Client: What is the target, and where is its site?

Consultant: It is a putative quinol monooxygenase from an unclassified Pseudomonas, possibly just one domain. The site spans a helical stretch, a neighbouring strand and nearby loops. All structures and binding outcomes here are computed, and none is measured experimentally.

Client: The target sequence is: MSNAVHLLATLHAHPGHGPTLEAALRQLVPASRAEAGCLQYELHQDRDTPERFYMLEIWRSAAALEHHRQTEHFLRFGREHGHLLANFKLTYHTPLA

The starting antibody Fv, numbered sequentially along each chain, is: VH: EVQLVESGGGLVQPGGSLRLSCAASGFTFSSSIIHWVRQAPGKGLEWVGLIAPEDGSAIYDPKFQDRATISADNSKNTAYLQMNSLRAEDTAVYYCARRSLGFLLYWGQGTLVTVSS VL: DIQMTQSPSSLSASVGDRVTITCRASRDVFSFLNWYQQKPGKAPKVLIYYGDNLAEGVPSRFSGSGSGTDYTLTISSLQPEDFATYYCLQDYELPRTFGQGTKVEIK

In silico complex, binder last:
Amino acid sequence: MSNAVHLLATLHAHPGHGPTLEAALRQLVPASRAEAGCLQYELHQDRDTPERFYMLEIWRSAAALEHHRQTEHFLRFGREHGHLLANFKLTYHTPLA
Amino acid sequence: EVQLVESGGGLVQPGGSLRLSCAASGFTFSSSIIHWVRQAPGKGLEWVGLIAPEDGSAIYDPKFQDRATISADNSKNTAYLQMNSLRAEDTAVYYCARRSLGFLLYWGQGTLVTVSS
Amino acid sequence: DIQMTQSPSSLSASVGDRVTITCRASRDVFSFLNWYQQKPGKAPKVLIYYGDNLAEGVPSRFSGSGSGTDYTLTISSLQPEDFATYYCLQDYELPRTFGQGTKVEIK
């Protein structure tokens, strides 16, 4: 889709907080997938670093992504679980194949 | 080329109203997010609000909520900022900006609004 | 509202100096923090997004760092064209809020 936004979120928990972050992220997945603008929302864990997680996201448009960032489930995750994060990075990318 | 051009600024009396335009070209306006940001002379940047032209939804800084209306006309690729009950502290350059990839990448040149008796 | 406090409010430095500007949020912004450069009479221009990502076309002497509530913009070797006012913006929650700005003067 020419308007679709492809996004990789990388989330790294503080030492010892991986399982708690995973549980919080698992709760975020069904709420995010329920959004009309969500085309993909998949939670992955790094194979070598269990405290590191990836969210593979595709949003229908920039407007859809903005709506997602204003949802209560997105904002609540930040407020209640953001302290678990040692690092957080967003990578926007273009599908080539 | 992405372009945003603000217009509609000028001199307005206190208590008056005005409508600013943000004419867009070079991108798909209806699927974008347009922000309004202002800057009083010699002062910092202040976020006013945004609109998603796709569905017409607008969100405002609460301090403007009761006297500002942000709208869009997809047939004209134009966003609007209507402000009522203007005060001297509303004197500012008003910018529109397009959000790209999660940040405000493309900005217009701004239009000056002066609120004075 | 999340309040953003920049320091210093102004500074003067020589070409070649390392310059640091800090931005403190009243609450965690989770690296949803952007840096903008504004020259007189011009619209702002993005330098750094999401805390540490360099925007396209921005010289590598600019870098961002930090997390949580504390973020830093660094210019590793100040150039004459870096005379400007710099703003941070939290992009985590609405309303979006800017820091008050840091004016950098070249001397």

The first candidate changes heavy-chain Ser31 to Ile, Ile33 to Glu and Leu50 to Glu, and light-chain Tyr92 to Ser. Originally, Ser31 touches target Asn3, Ile33 meets target Ala63 and Glu66, and Leu50 grazes Glu66. Tyr92 lies against target Leu75, hydrogen-bonding to its backbone.

Consultant: The predicted effect is negative, so the starting design remains the parent, our running best. No reliable pose emerges. Placing acids near target Glu66 could cause repulsion, and losing the tyrosine ring could cost packing.

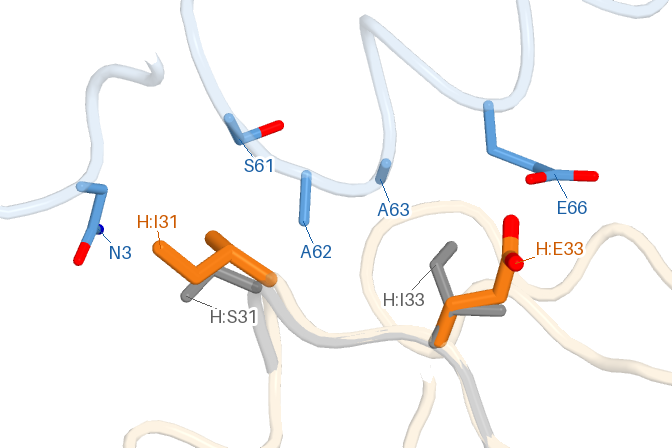
Heavy-chain Ser31 to Ile and Ile33 to Glu are overlaid on the parent's pose near target Asn3, Ala63 and Glu66, with old side chains gray, new ones orange and target residues blue. Only one of the repeated predictions is pictured each time, with dashes for its possible hydrogen bonds; the description keeps to bonds found in a majority of the models.

Client: What about heavy-chain Thr28 to Ser and Leu101 to Ile, with light-chain Tyr92 to His? Thr28 skims target Asn3, Leu101 meets target Tyr92 through packing and a backbone hydrogen bond, and the light-chain tyrosine holds target Leu75.

Consultant: These have a negative predicted effect. The placement is too uncertain to read contacts from, though histidine, smaller and more polar, may cover the leucine poorly.

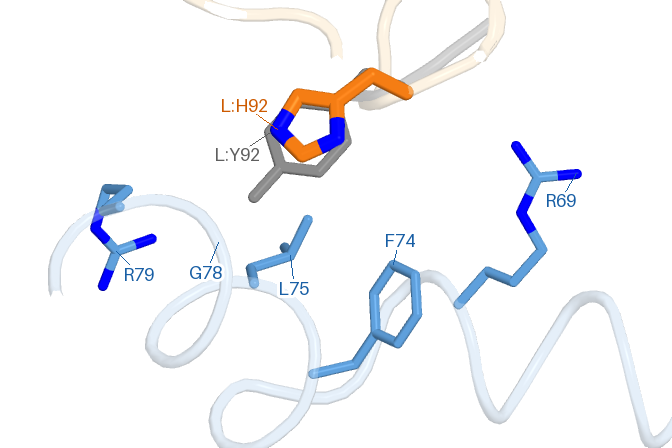
Light-chain Tyr92 to His is overlaid on the parent's pose near target Phe74 and Leu75.

Client: Suppose heavy-chain Gly102 changes to Asp and light-chain Phe30 to Leu. The glycine, in CDR-H3, hardly reaches target Arg69 and Tyr92; the phenylalanine, in CDR-L1, covers target Gly78 and Gly82.

Consultant: The predicted effect is positive, and this becomes the parent. Asp102 packs and hydrogen-bonds with target Tyr92, while Leu30 retains Gly78. Adding a polar partner where glycine has no side chain plausibly helps, but either change could be responsible.

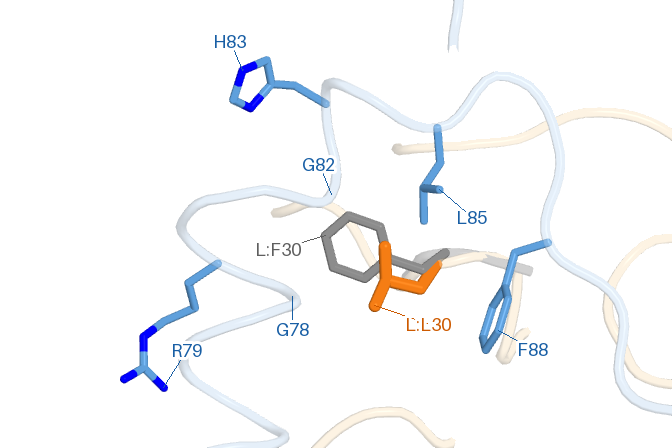
Light-chain Phe30 to Leu is shown with target Gly78, Gly82 and Phe88.

Client: And heavy-chain Ser57 to Lys with light-chain Glu93 to Asp? Ser57 has no stable contact, and Glu93 brushes target Leu75.

Consultant: The predicted effect is neutral, so the parent stays. Lys57 finds no partner. Asp93 settles against Leu75 while light-chain Phe32 loses target Phe88, perhaps an even trade.

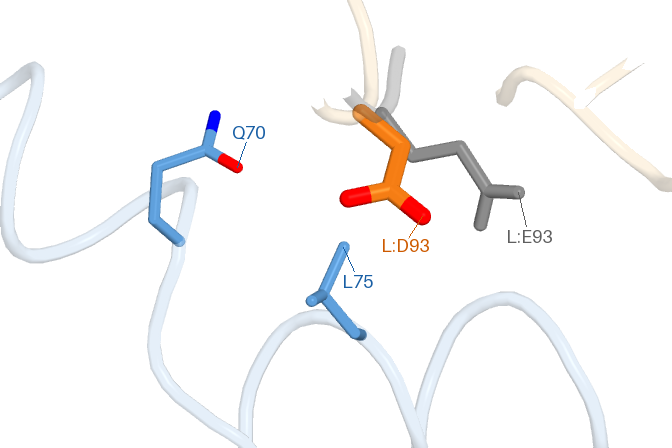
Light-chain Glu93 to Asp appears beside target Gln70 and Leu75.

Client: Take heavy-chain Asp102 to Asn and light-chain Tyr92 to Ala. The aspartate hydrogen-bonds to target Tyr92. The light-chain tyrosine rests on target Phe74 and Leu75, bonding to the backbones of Leu75 and Gly78.

Consultant: Here the prediction is negative. Asn102 keeps the packing without the hydrogen bond, and Ala92 merely grazes target Arg69 and Gln70. Neighbouring residues gain contacts, but probably cannot make up for the lost bond and uncovered hydrophobic patch.

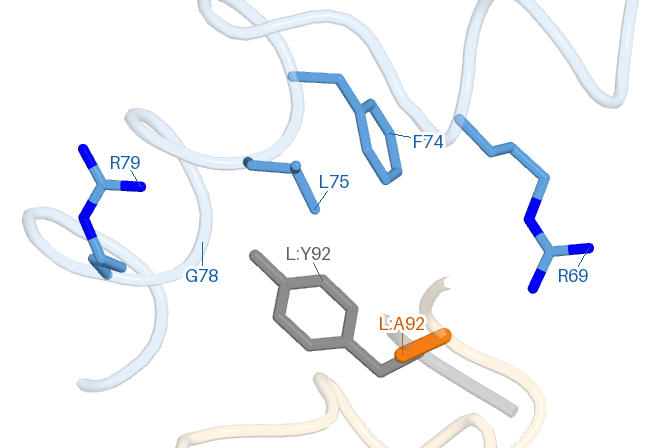
Light-chain Tyr92 to Ala is drawn with target Phe74, Leu75 and Gly78.

Client: How about heavy-chain Leu101 to Glu, with light-chain Ser31 to Ile and Asp91 to Thr? Leu101 contacts target Val5 and Tyr92, and Ser31 skims target Phe88. Asp91 makes a salt bridge and a backbone hydrogen bond with target Arg69.

Consultant: Together their predicted effect is positive, and all are carried forward. Glu101 still lies against target Tyr92, which light-chain Tyr50 now contacts too. Ile31 packs against Phe88, and Thr91 keeps only the backbone bond. Heavy-chain Asp102 loses its packing, but heavy-chain Arg99 no longer sits near the like-charged Arg69. Less repulsion and better hydrophobic cover may outweigh the lost salt bridge.

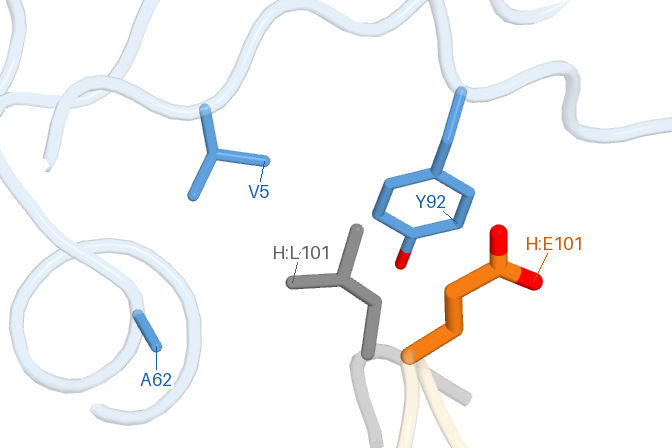
Heavy-chain Leu101 to Glu is shown near target Val5 and Tyr92.

Client: What does light-chain Leu94 to Ser do alone? This CDR-L3 leucine leans on target Gln70.

Consultant: Its predicted effect is positive, giving a new parent. Ser94 hydrogen-bonds to Gln70, heavy-chain Leu50 and Ile59 now pack against target Glu66, and Ile59 also reaches Gln70. A small hydroxyl side chain seems to suit the glutamine's amide and may let its neighbours approach.

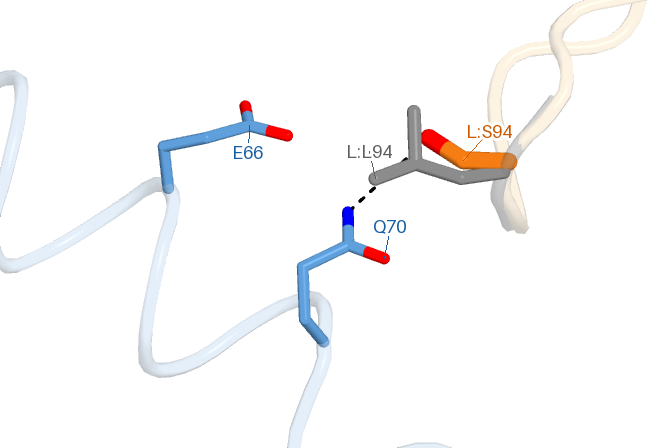
Light-chain Leu94 to Ser appears with target Glu66 and Gln70.

Client: Consider heavy-chain Ala52 to Ser and Asp55 to Asn, plus light-chain Arg96 to Lys. Ala52 touches target Ala63, and Asp55 hydrogen-bonds to target His67. Arg96 forms a salt bridge with target Glu66, close to the like-charged Arg69.

Consultant: The predicted effect comes out negative. Ser52 keeps its contact and Lys96 the salt bridge, but Asn55 loses His67, and light-chain Thr91 loses its bond to Arg69. Those losses may count for more than a new hydrogen bond from heavy-chain Asp102 to target Tyr92.

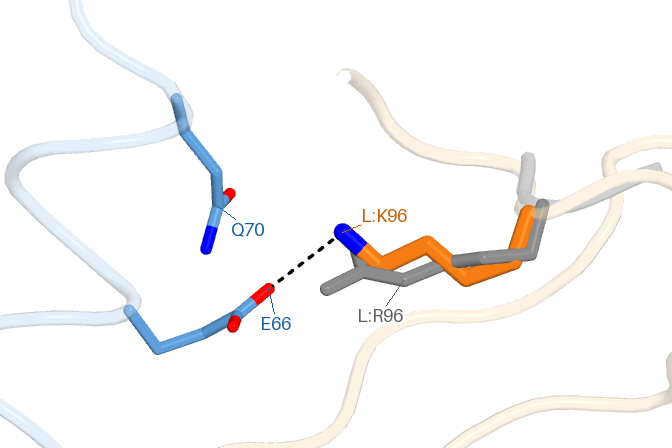
Light-chain Arg96 to Lys is drawn beside target Glu66 and Gln70.

Client: What happens with heavy-chain Ile33 to Tyr and light-chain Ile31 to Trp? They sit against target Ala62 and Phe88, respectively.

Consultant: The predicted effect is strongly negative. Tyr33 packs and hydrogen-bonds with target Ala62 and Glu66, and Trp31 spreads from target Leu85 to Phe88. Meanwhile heavy-chain Asp55 loses target His67, and light-chain Tyr92 trades packing on target Gly78 for a hydrogen bond. The bulky rings might disturb the fit, but the contacts do not explain so large a drop.

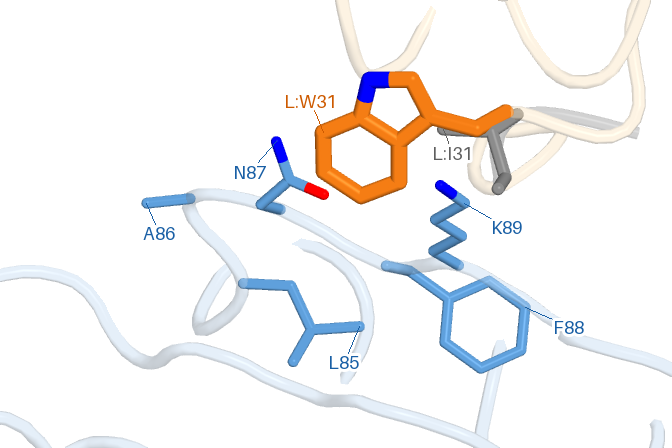
Light-chain Ile31 to Trp is shown along target Leu85, Ala86, Asn87 and Phe88.

Client: And heavy-chain Leu105 to Ala? That leucine has no lasting contact with the target.

Consultant: Essentially no effect is predicted, and the parent stands. Alanine makes no contact either, so this position probably contributes little directly.

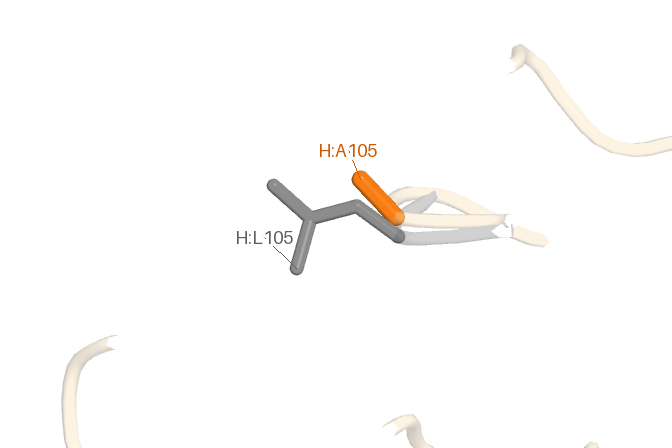
Heavy-chain Leu105 to Ala is shown with no target residue near enough to draw.

Client: What about light-chain Tyr92 to Phe? The tyrosine covers target Phe74, Leu75 and Gly78 and hydrogen-bonds to the Leu75 backbone.

Consultant: That is predicted to be neutral, so tyrosine stays. Phenylalanine preserves the packing without the hydrogen bond, and light-chain Glu93 gains a salt bridge to target Arg79. The ring appears to matter more than the hydroxyl, though the new bridge may compensate.

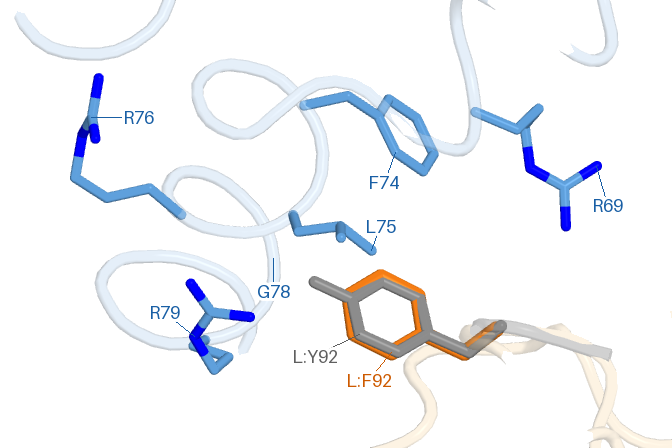
Light-chain Tyr92 to Phe appears against target Phe74, Leu75 and Gly78.

Client: How does heavy-chain Ser57 to Gln fare? In this parent the serine just reaches target His67.

Consultant: The predicted effect is negligible, and the change is not kept. Gln57 packs against His67 and light-chain Arg96 is no longer near target Arg69, but light-chain Thr91 loses its bond to that arginine. These shifts may cancel.

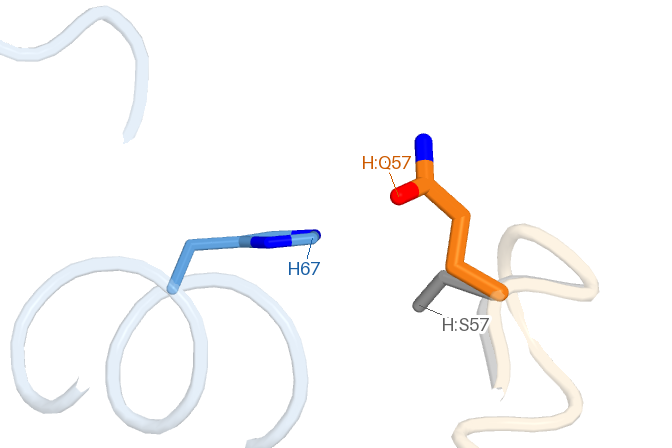
Heavy-chain Ser57 to Gln is drawn with target His67.

Client: Suppose heavy-chain Arg99 changes to Pro and light-chain Tyr92 to Glu. Arg99 forms a salt bridge with target Glu66, and the tyrosine spans target Phe74, Leu75 and Gly78.

Consultant: A large negative effect is predicted. Pro99 has no stable contact, and Glu92 only brushes target Arg69 and Leu75. Heavy-chain Ala52 and light-chain Leu30 also lose packing. Proline may distort CDR-H3, and a carboxylate is probably poor cover for a hydrophobic patch.

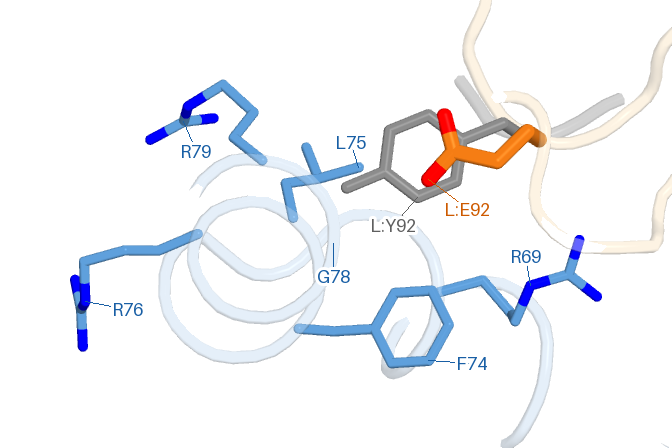
Light-chain Tyr92 to Glu is shown near target Arg69, Phe74 and Leu75.

Client: What of heavy-chain Ser31 to Leu, Ser57 to Gly and Asp102 to Leu? Ser31 grazes target Asn3 and Ala62, Ser57 grazes target His67, and Asp102 now has a salt bridge to target Arg69.

Consultant: For this candidate the predicted effect is negative. Leu31 packs against Asn3 and Leu102 against target Tyr92, while Gly57 touches nothing and heavy-chain Ile59 loses target Glu66. Giving up the charge pairing with Arg69 is a plausible cost.

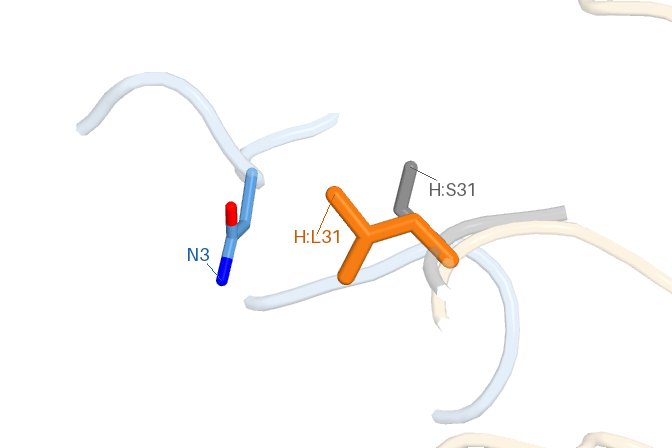
Heavy-chain Ser31 to Leu appears beside target Asn3.

Client: And light-chain Asp28 to Lys, Tyr50 to Met and Tyr92 to Asp? Asp28 skims target Gly82 and His83, Tyr50 rests on target Leu90 and Tyr92, and light-chain Tyr92 covers target Phe74, Leu75 and Gly78.

Consultant: The predicted effect is sharply negative. Lys28 barely reaches His83, Met50 retains only Leu90, and Asp92 makes just glancing contacts. Heavy-chain Ile59 and light-chain Leu30 lose packing too. Removing both aromatic rings probably strips away much of the hydrophobic contact.

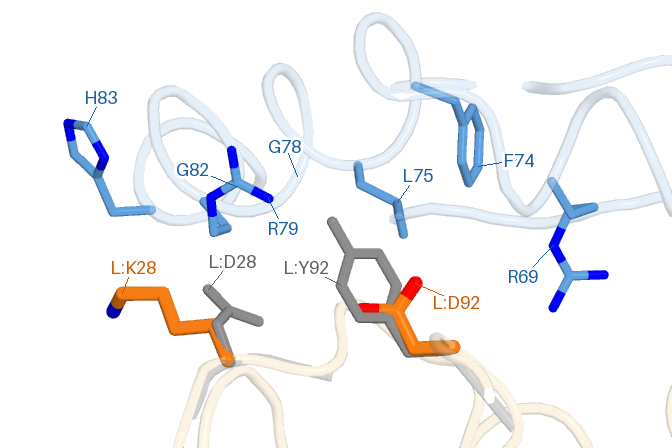
Light-chain Tyr92 to Asp and Asp28 to Lys are drawn with target Phe74, Leu75, Gly82 and His83.

Client: Take heavy-chain Ser31 to Asp, Ser32 to Ala, Ser57 to Lys and Arg99 to Gln. Ser31 brushes target Asn3 and Ala62, Ser32 has no stable contact, Ser57 skims target His67, and Arg99 pairs with target Glu66.

Consultant: The predicted effect is positive, and this becomes the parent. Asp31 packs and hydrogen-bonds with Asn3, Ala32 and Lys57 have no partner, and Gln99 only grazes Glu66. Heavy-chain Glu54 gains packing on target Ala63, and heavy-chain Asp102 bonds to target Tyr92. These gains may outweigh the lost salt bridge and contacts lost by heavy-chain Asp55 and Ile59 and light-chain Thr91, though no single change can be credited.

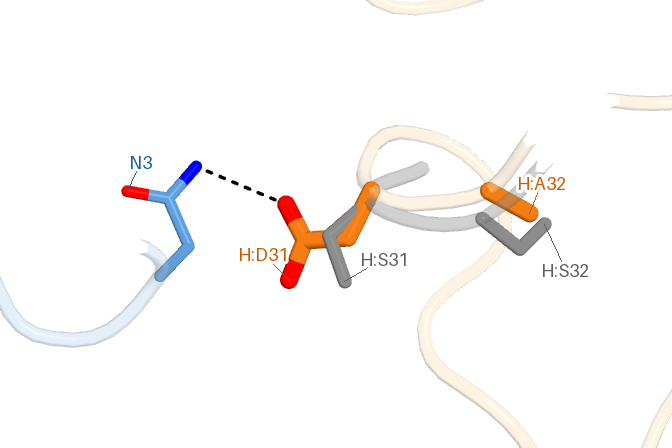
Heavy-chain Ser31 to Asp and Ser32 to Ala are shown near target Asn3.

Client: Which design is best overall?

Consultant: That last candidate, which has a confident modelled interface and is predicted to be far better than the start. Its sequence is: VH: EVQLVESGGGLVQPGGSLRLSCAASGFTFSDAIIHWVRQAPGKGLEWVGLIAPEDGKAIYDPKFQDRATISADNSKNTAYLQMNSLRAEDTAVYYCARQSEDFLLYWGQGTLVTVSS VL: DIQMTQSPSSLSASVGDRVTITCRASRDVLIFLNWYQQKPGKAPKVLIYYGDNLAEGVPSRFSGSGSGTDYTLTISSLQPEDFATYYCLQTYESPRTFGQGTKVEIK

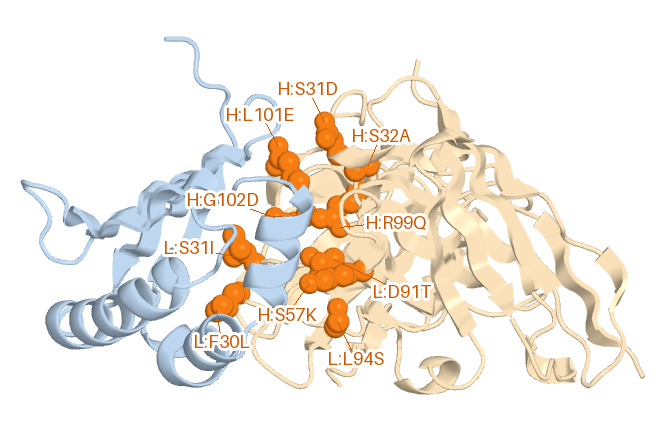
The whole final complex shows the target in pale blue, the binder in pale orange and side chains differing from the start as orange spheres.

Client: So what does this target want from a binder?

Consultant: The predictions favor hydrophobic cover from the light chain: Tyr or Phe at 92 over target Phe74, Leu75 and Gly78, with Leu30, Ile31, Phe32 and Tyr50 around target Phe88 and Leu90. They also favor matched polar partners. Light-chain Ser94 serves target Gln70, the only gain traced to a single change, and light-chain Arg96 pairs with target Glu66. Heavy-chain Asp102 engages target Arg69 and Tyr92, while heavy-chain Asp31 meets target Asn3. Heavy-chain Arg99's salt bridge appears dispensable.

On the weaker evidence of combined changes, the predictions argue against small or charged residues at light-chain 92, acids crowding target Glu66, proline at heavy-chain 99, and bulky rings at heavy-chain 33 and light-chain 31.